Interviewer: What stands out on this target is a phenylalanine in a loop, with much of the binder gathered around it. What are we looking at?

Designer: The target is a thiol-disulfide isomerase-like thioredoxin from Paenibacillus, and the binder is a small helical protein. Structures and outcomes alike are computed, read from predicted complexes and how well their interfaces rate; nothing here is measured.

Interviewer: Here are the starting sequences.

Target: MSVVELTSIEEIDSFIEINPLSMLYVSQEDCNVCHAIYPKLKTMLKLYPKLALARVNASQVEEITGRFLIFSVPTILIFLDGREYLREGRFVQFEQLKKQLQLLSDEV
Starting binder: DLERAIREFARVMFAAERGDPNAEERFKEVARRNRLTVRDVAEIFRLAERTGDREMAENFGEFFRAYAEEAAQ

Predicted structure:
């Protein structure tokens, strides 16, 4: 699945609505941890082709923080049928995340 | 409104992570500007704790306690 950059709250809401299984990767440019985690996450997500991935710059789309209760970056949000099911921060446990993504992929 | 207040607190928390020495004062300014009581900020703190970022929640708690102390004066 191609990765998209979402640049407005309207694009974010639409992305979540139209994709049965989706992930938002919320970051900022000055976030070294965000830069380190993203390549690993992107590689892992190749195993889950049903998952739609989008990136959001929280400095560009500040509304996402109030909409989704985001107080730090990186934040990983996973949605199933328009509802948030899982979130992770910078101490993401990739093996646990893989288990959850497999379960969610089986549901779509 | 709640989403606006949370967005303003998030901006303070992002700046705090980057080393803003004025983050605590900016936190109090957000609370005052949005007319939030200590109870209101405590509820937002509970939301921040549930997001799972321990270090951010500890910083938020520190700033919240400073605001609560100011309000008690």
């Amino acid at each position: 699945m191609s990765v998209v950059e979402l640049t407005s709250i309207e694009e974010i809401d639409s992305f979540i609505e139209i994709n049965p299984l989706s992930m938002l990767y919320v970051s900022q440019e000055d976030c070294n941890v965000c830069h380190a985690i993203y390549p690993k996450l992107k590689t892992m997500l190749k195993l889950y082709p049903k998952l739609a991935l989008a990136r959001v710059n929280a400095s560009q789309v500040e509304e996402i923080t109030g909409r989704f209760l985001i107080f730090s970056v990186p934040t990983i949000l996973i949605f199933l049928d328009g509802r948030e099911y899982l979130r992770e921060g910078r101490f993401v446990q990739f093996e646990q995340l893989k288990k959850q993504l497999q379960l969610l992929s089986d549901e779509v | 409104d709640l989403e606006r207040a949370i967005r303003e607190f998030a901006r303070v928390m992002f700046a705090a992570e980057r080393g803003d020495p004025n983050a605590e004062e900016r936190f109090k300014e957000v609370a005052r500007r949005n007319r939030l009581t200590v109870r209101d900020v405590a509820e937002i703190f509970r939301l921040a704790e549930r997001t799972g970022d321990r270090e951010m929640a500890e910083n938020f708690g520190e700033f919240f306690r400073a605001y609560a102390e100011e309000a008690a004066q």

Designer: That phenylalanine is the target's F71. Around it lie nonpolar neighbours such as L69 and I70, and charged residues: E62, R67 and R90. Every mutant is built from the reference, the best design so far, and its mutations are kept only if it outranks that reference.

Interviewer: Start with I6→K and E55→D. In the binder's helix 1, I6 sits against the target's G66, L69 and F71; in helix 4, E55 forms a salt bridge with R90. If it isn't too much trouble, could you let me know whether this pair is likely to hurt the interaction?

Designer: Yes, it likely hurts it, by a large margin, so the reference stays. The prediction no longer gives a trustworthy placement, so there are no new contacts to read. Lysine probably puts a charge where a greasy side chain was wanted; aspartate at least keeps the negative charge.

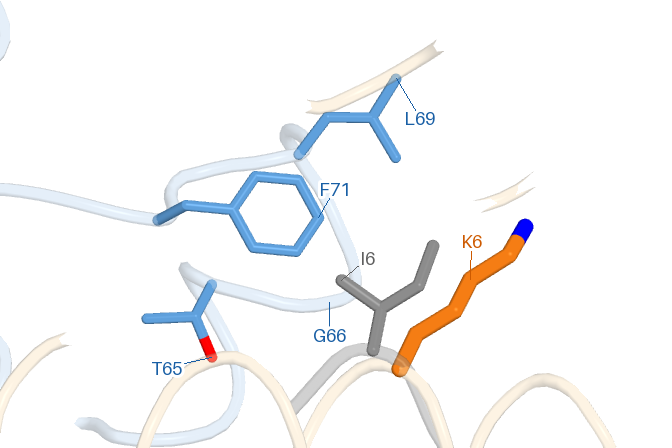
I6→K, with the old side chain in gray, the new one in orange and the target's T65, G66, L69 and F71 in blue, laid onto the earlier design's pose. Each close-up shows one of several predicted models, with close polar atoms joined by dashes; the description keeps to bonds found in a majority of the models.

Interviewer: Next, F14→Y with E17→K, both in helix 1. F14 reaches the target's Q28, T65, F71, S72 and V73, and E17 has a salt bridge with R90. How does the pair change affinity?

Designer: It probably lowers it, and strongly. The reference is unchanged, and the mutant's binding pose can't be relied on. One plausible cause is charge: K17 would face R90, positive against positive.

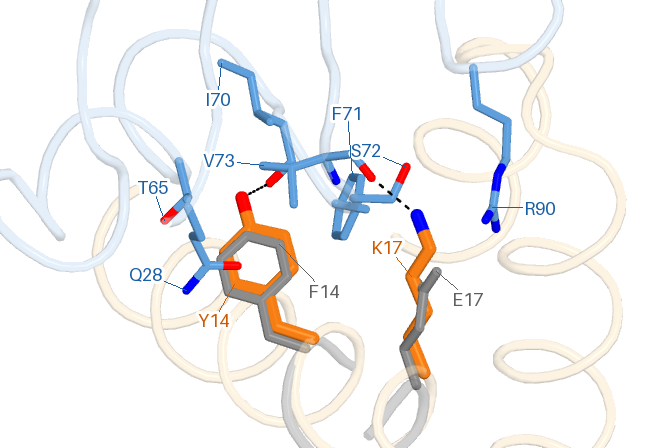
F14→Y and E17→K near the target's Q28, T65, I70, F71, S72, V73 and R90.

Interviewer: Now I6→Y and L47→W. I6 covers G66, L69 and F71, while L47, in helix 3, rests on L69. Is this mutant going to bind the target worse?

Designer: Yes, much worse, according to the prediction, so neither mutation is carried forward. No dependable complex comes out. Both new side chains are larger aromatics, which may not fit the space the old ones filled.

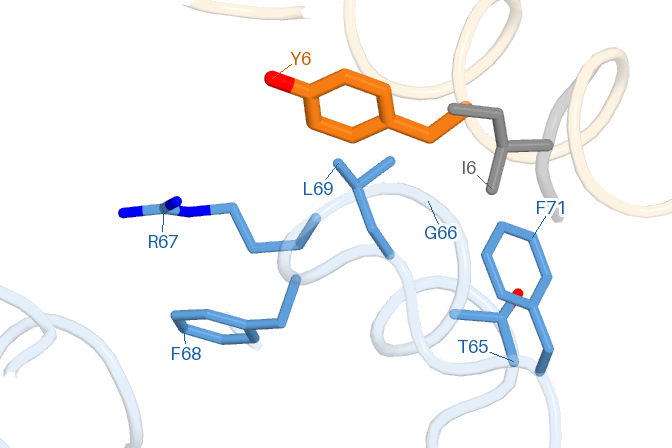
I6→Y beside the target's T65, G66, R67, F68, L69 and F71.

Interviewer: Then R7→Y and F60→Y. R7, in helix 1, lies against the target's E62; F60, in helix 4, lies against F71. Harmful or helpful?

Designer: Harmful, apparently, and by a lot in the prediction. The reference holds. The modelled pose is too uncertain to show what either tyrosine touches. At position 60 the change adds a hydroxyl next to a nonpolar ring, a possible cost, but the two effects can't be separated.

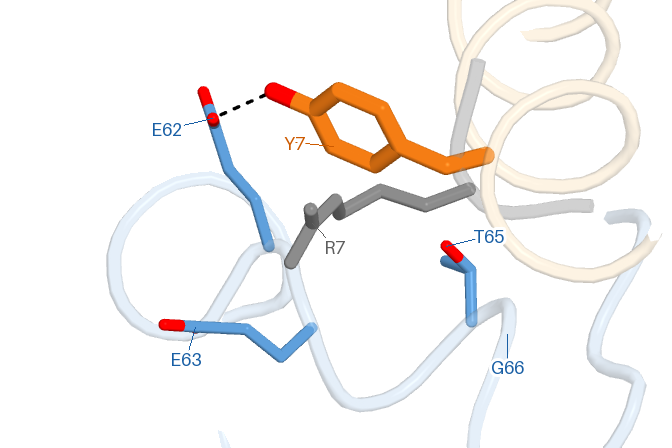
R7→Y beside the target's E62, E63, T65 and G66.

Interviewer: F14→N and R18→Y, again in helix 1. F14 spans Q28, T65, F71, S72 and V73, whereas R18 only grazes Q28. Is the interaction likely to be reinforced?

Designer: No, likely undermined, and severely. We keep the reference. The prediction can't dock this mutant convincingly. Asparagine is small and polar, so it probably can't replace the broad nonpolar surface of F14.

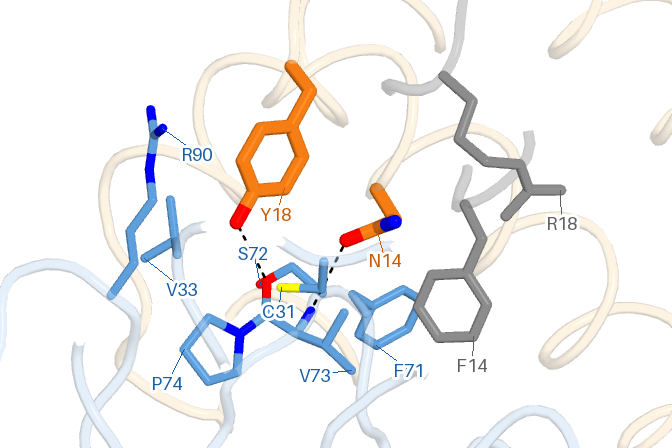
F14→N and R18→Y near the target's C31, V33, F71, S72, V73, P74 and R90.

Interviewer: What about D53→S and M56→L? D53, in the loop before helix 4, hydrogen-bonds to the target's S72, and M56, in helix 4, touches F71 and S72. Could you tell me whether they are likely to hurt the interaction?

Designer: Yes, the prediction says they hurt it badly, and the reference remains. The pose is again unreliable. Serine loses aspartate's negative charge, but leucine is still nonpolar, and the contacts don't explain so large a drop.

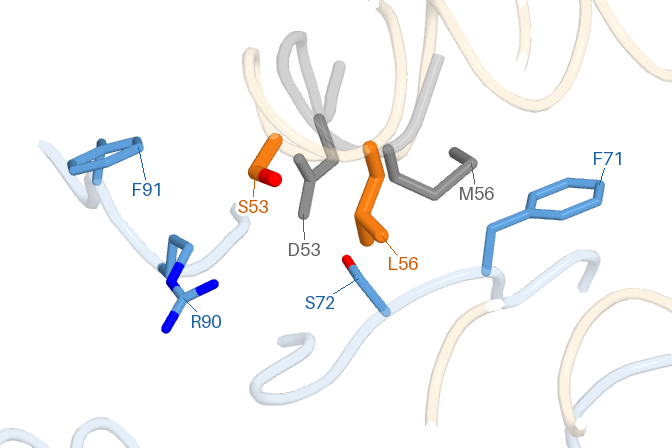
D53→S and M56→L near the target's F71, S72, R90 and F91.

Interviewer: M13→K and E55→K. In helix 1, M13 makes only slight contact with F71; E55 pairs with R90. How does that change affinity?

Designer: It probably lowers it, again by a wide margin, so we return to the reference. No trustworthy interface is predicted. K55 would set a positive charge against R90, which likely contributes, though K13 could matter too.

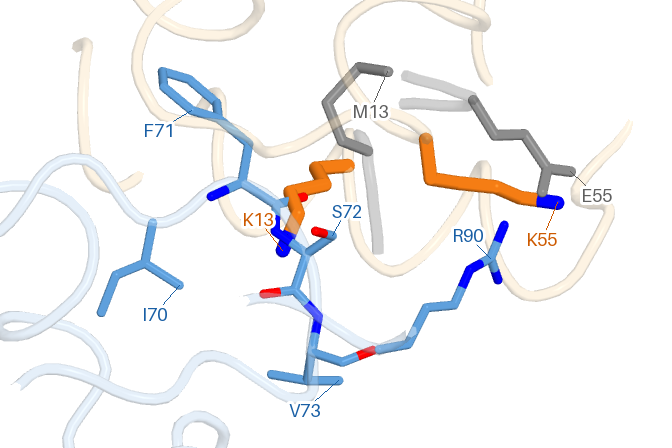
M13→K and E55→K near the target's I70, F71, S72, V73 and R90, laid onto the earlier design's pose.

Interviewer: A10→T and R11→Q, side by side in helix 1. A10 touches T65 and F71, and R11 has a salt bridge with E62. Is this mutant going to bind the target worse?

Designer: Yes, far worse, as predicted, and the reference stands. This time the contacts are readable. T10 keeps its neighbours, and its side chain hydrogen-bonds to the backbone of I70. Q11 still touches E62, but without the salt bridge. L47 gains F71 while F14 loses it. The new hydrogen bond may not repay the lost charge pair and the lost F14 contact.

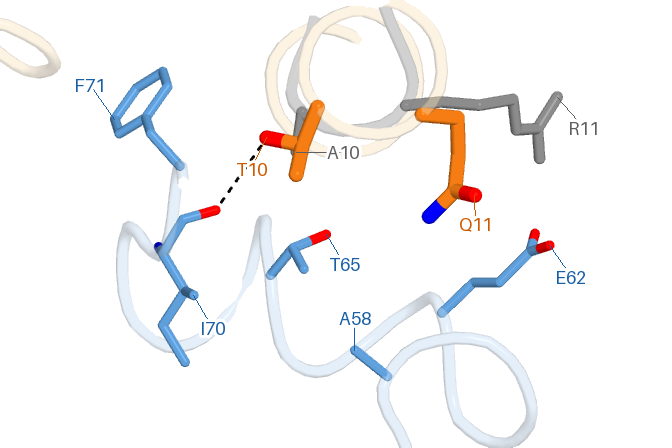
A10→T and R11→Q near the target's A58, E62, T65, I70 and F71.

Interviewer: I6→M and R7→H. I6 covers G66, L69 and F71; R7 lies on E62. Harmful or helpful?

Designer: Harmful, apparently, with a large predicted loss. The reference is kept. No credible pose emerges. Methionine is nonpolar like isoleucine, so polarity doesn't account for that half, and the contacts leave the result unexplained.

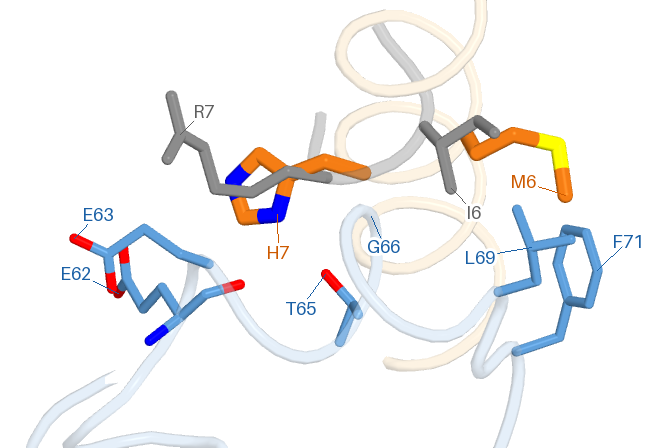
I6→M and R7→H near the target's E62, E63, T65, G66, L69 and F71.

Interviewer: E3→Q and R18→H. Near the start of helix 1, E3 touches G66 and R67 and has a salt bridge with R67. R18 just brushes Q28. Is the interaction likely to be reinforced?

Designer: No, likely undermined, and heavily; the reference doesn't move. Q3 keeps only G66, while H18 gains a hydrogen bond and packing with D30. Glutamine carries no charge to pair with R67, and that loss may outweigh what H18 gains.

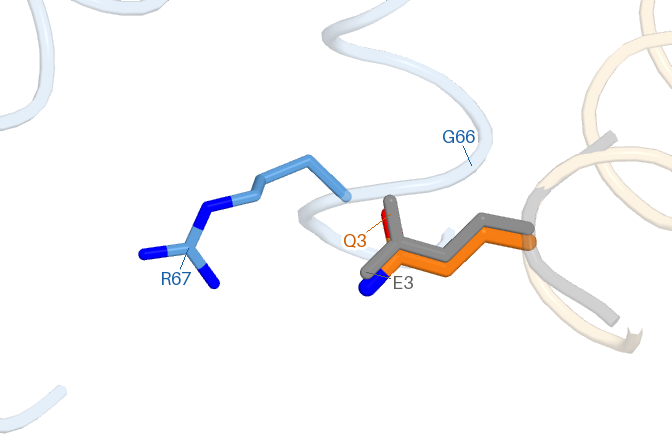
E3→Q beside the target's G66 and R67.

Interviewer: M13→Y and F60→N, where M13 has a light touch on F71 and F60 rests squarely on it. Are they likely to hurt the interaction?

Designer: Yes, they likely do, and greatly. We stay with the reference. The mutant's placement is not predicted with confidence. Asparagine offers F71 a small polar group instead of an aromatic ring, a likely part of the problem.

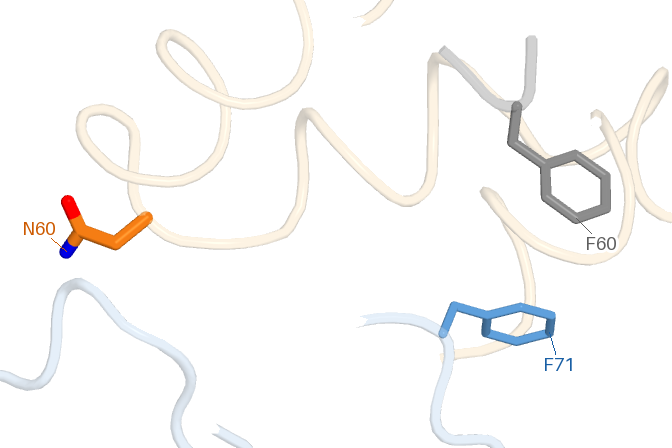
F60→N beside the target's F71, laid onto the earlier design's pose.

Interviewer: E3→D and R7→M. E3 holds G66 and R67, with the salt bridge to R67, and R7 lies on E62. How does this pair change affinity?

Designer: It probably lowers it. The loss is clear, if less drastic than a collapse, and the reference stays. D3 still touches G66 but no longer R67; M7 still lies on E62. Aspartate has glutamate's charge on a shorter side chain, so it may not reach R67 as well.

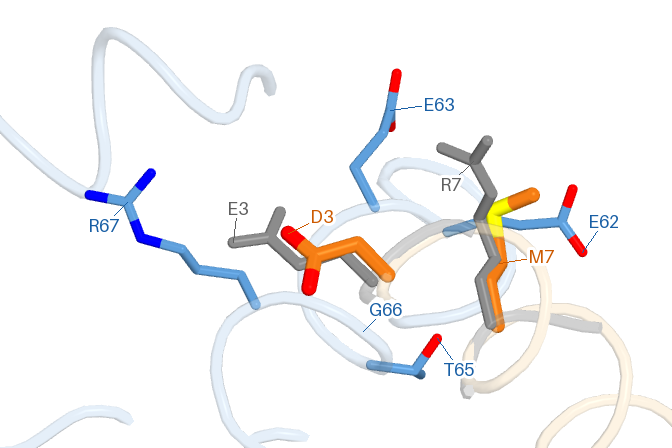
E3→D and R7→M near the target's E62, E63, T65, G66 and R67.

Interviewer: Two tyrosines now, E3→Y and R7→Y, replacing the partner of R67 and the residue against E62. Is this mutant going to bind the target worse?

Designer: Yes, much worse, by the prediction, so both are dropped. The complex isn't modelled reliably. Tyrosine at position 3 has no negative charge for R67, which probably hurts, but Y7 changes at the same time.

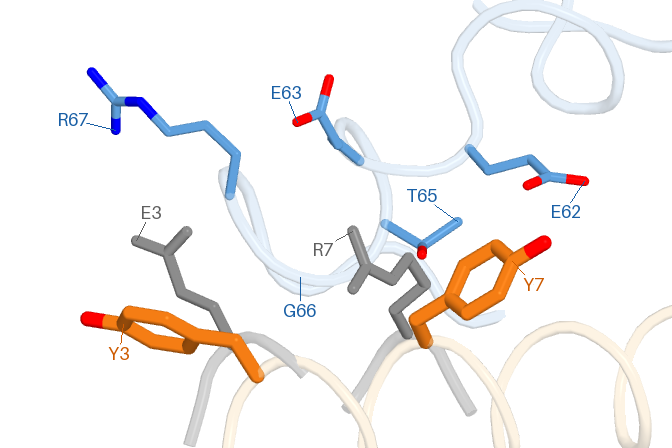
E3→Y and R7→Y near the target's E62, E63, T65, G66 and R67.

Interviewer: E3→D and E17→I. Both old residues have salt bridges, E3 with R67 and E17 with R90. Harmful or helpful?

Designer: Harmful, apparently, and the predicted loss is large. The reference survives. There is no firm pose to inspect. Isoleucine can form neither a salt bridge nor a side-chain hydrogen bond, so I17 is a reasonable suspect.

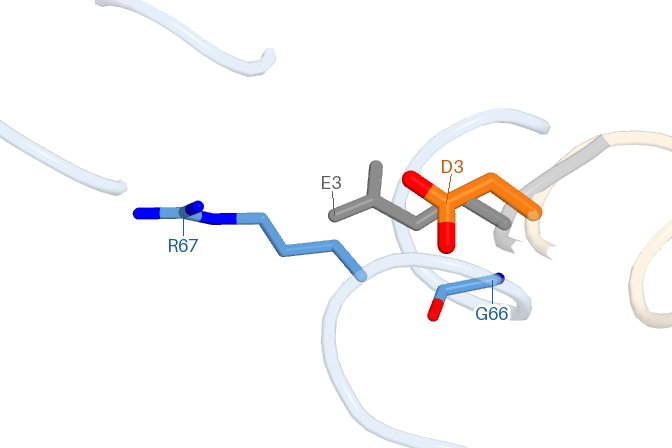
E3→D beside the target's G66 and R67.

Interviewer: E3→D and I6→Y. E3 pairs with R67, and I6 fills in against G66, L69 and F71. Is the interaction likely to be reinforced?

Designer: No, likely undermined, by a wide margin, and the reference is retained. The docking can't be trusted. Tyrosine's larger, partly polar side chain may suit that nonpolar spot poorly, though D3 shares the blame in an unknown proportion.

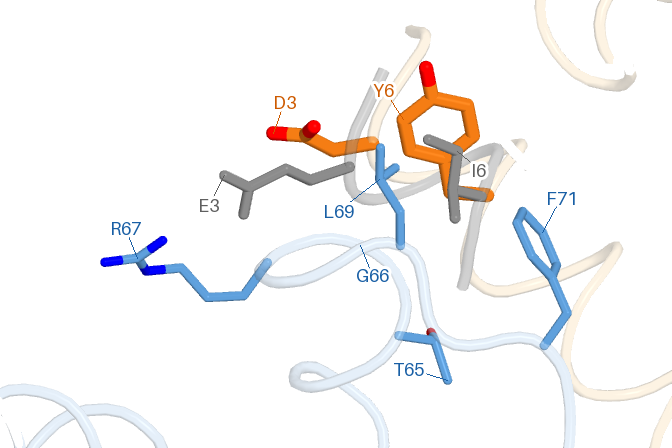
E3→D and I6→Y near the target's T65, G66, R67, L69 and F71.

Interviewer: R7→V and E17→Q, both in helix 1. R7 lies on E62, and E17 has its salt bridge with R90. Could you tell me whether this pair is likely to hurt the interaction?

Designer: No, it should actually help, according to the prediction. This mutant becomes the reference, with V7 and Q17 carried forward. V7 still touches E62. Q17 gives up R90, but touches S72, and its side chain hydrogen-bonds to the backbone of V73. Elsewhere M13 packs against F71, F14 reaches I70, and R18 forms a salt bridge with D30, while E3 loses its packing on R67. A neutral, polar glutamine probably suits that backbone, but the mutations aren't tested apart.

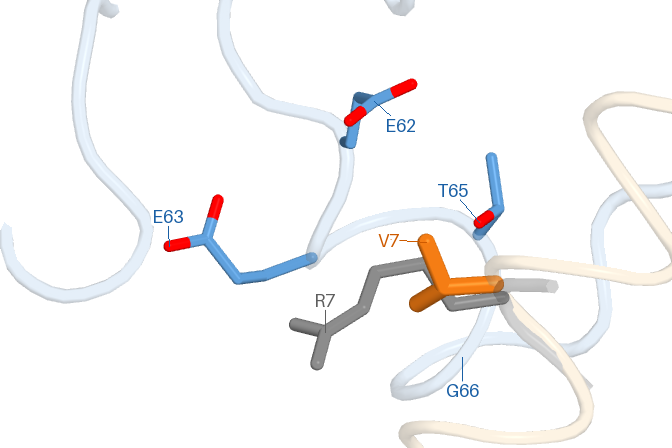
R7→V beside the target's E62, E63, T65 and G66.

Interviewer: From that reference, E24→M and E55→D. E24, in helix 2, has no lasting contact with the target; E55 pairs with R90. How does this change affinity?

Designer: It probably raises it, so M24 and D55 join the reference. D55 keeps the salt bridge with R90 and adds contact with F91. M24 still touches nothing on the target. F9, A10 and I44 gain contact with F71, though F14 loses I70, and D53 loses both its hydrogen bond to S72 and a salt bridge with R90. Keeping the negative charge near R90 probably matters, but how much each mutation contributes is unknown.

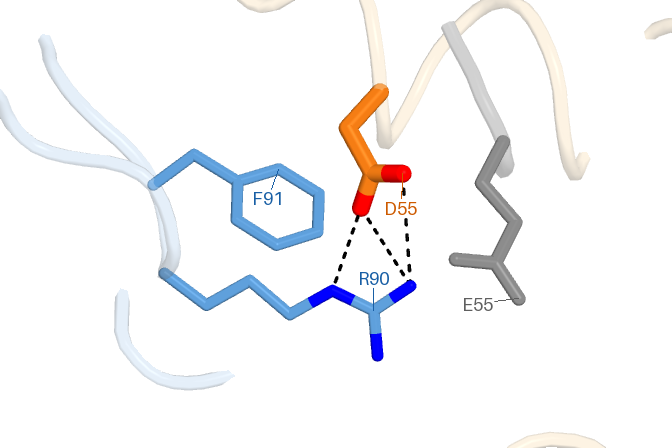
E55→D beside the target's R90 and F91.

Interviewer: R11→M and R18→H. R11 has the salt bridge with E62, and in this reference R18 hydrogen-bonds to Q28. Is this mutant going to bind the target worse?

Designer: Yes, far worse, the prediction suggests, and the reference is unchanged. The pose loses its reliability. Methionine is uncharged, so it can't replace the arginine's pairing with E62; H18 may also contribute.

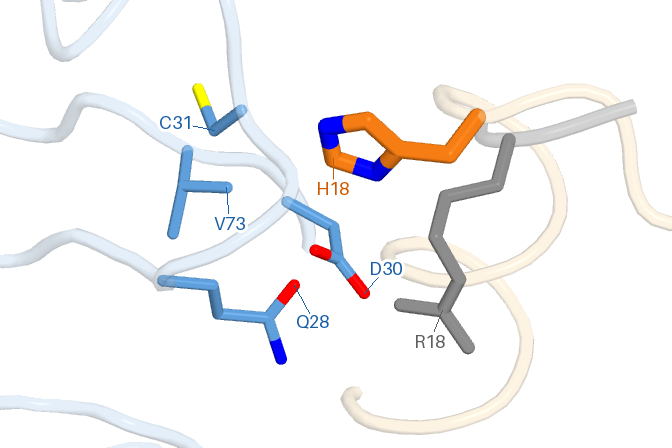
R18→H near the target's Q28, D30, C31 and V73, laid onto the earlier design's pose.

Interviewer: V7→L and M56→F. V7 lies on E62, and M56 touches I70, F71 and S72. Harmful or helpful?

Designer: Harmful, apparently, with a large predicted drop, so the reference stays as it was. No secure interface is predicted. Both replacements are nonpolar but bulkier, so crowding is possible; the contacts can't confirm it.

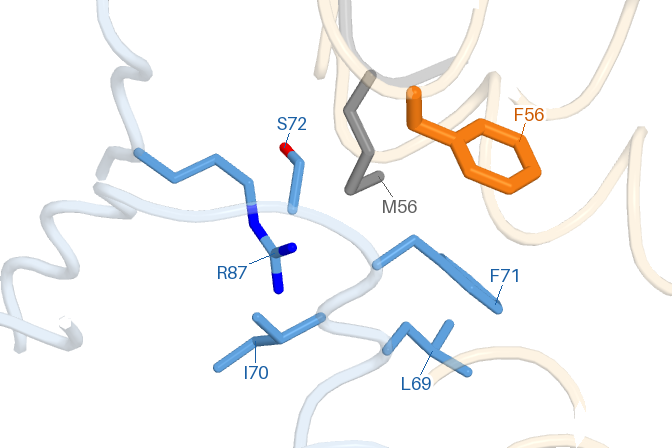
M56→F near the target's L69, I70, F71, S72 and R87.

Interviewer: Which design is best overall, then?

Designer: The reference carrying R7→V, E17→Q, E24→M and E55→D. It is predicted to be far better than the start, with a confidently modelled interface.

Final binder: DLERAIVEFARVMFAAQRGDPNAMERFKEVARRNRLTVRDVAEIFRLAERTGDRDMAENFGEFFRAYAEEAAQ

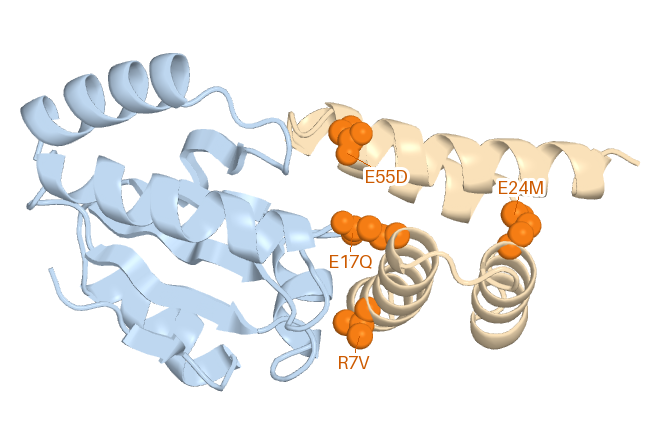
The whole final complex, with the target in pale blue, the binder in pale orange and the side chains that differ from the start as orange spheres.

Interviewer: So what does this target want from a binder?

Designer: The predictions favor a nonpolar cluster around F71. I6, A10, F14, M56 and F60 are central to it, with F9, M13, I44 and A48 adding to it and L47 covering L69. No replacement tried at 6, 10, 13, 14, 47, 56 or 60 pays off, even when it stays nonpolar, so shape may matter as well as greasiness. Every one was tested alongside another mutation, so no single swap is proven harmful.

Around that cluster, charges should match: E3 with R67, R11 with E62, and an acid at 55 with R90. Aspartate at 55 appears in both a failed pair and a successful one, so its partner matters. Lysine facing R90, at 17 or 55, is best avoided. At 17, glutamine's hydrogen bond to V73 looks like a workable alternative to a salt bridge. At 7, small, nonpolar valine is in the best design, while tyrosine, histidine, methionine and leucine all appear in losing pairs. Arginine at 18, near Q28 and D30, is worth keeping over tyrosine or histidine.

Whether the design really binds is still unknown.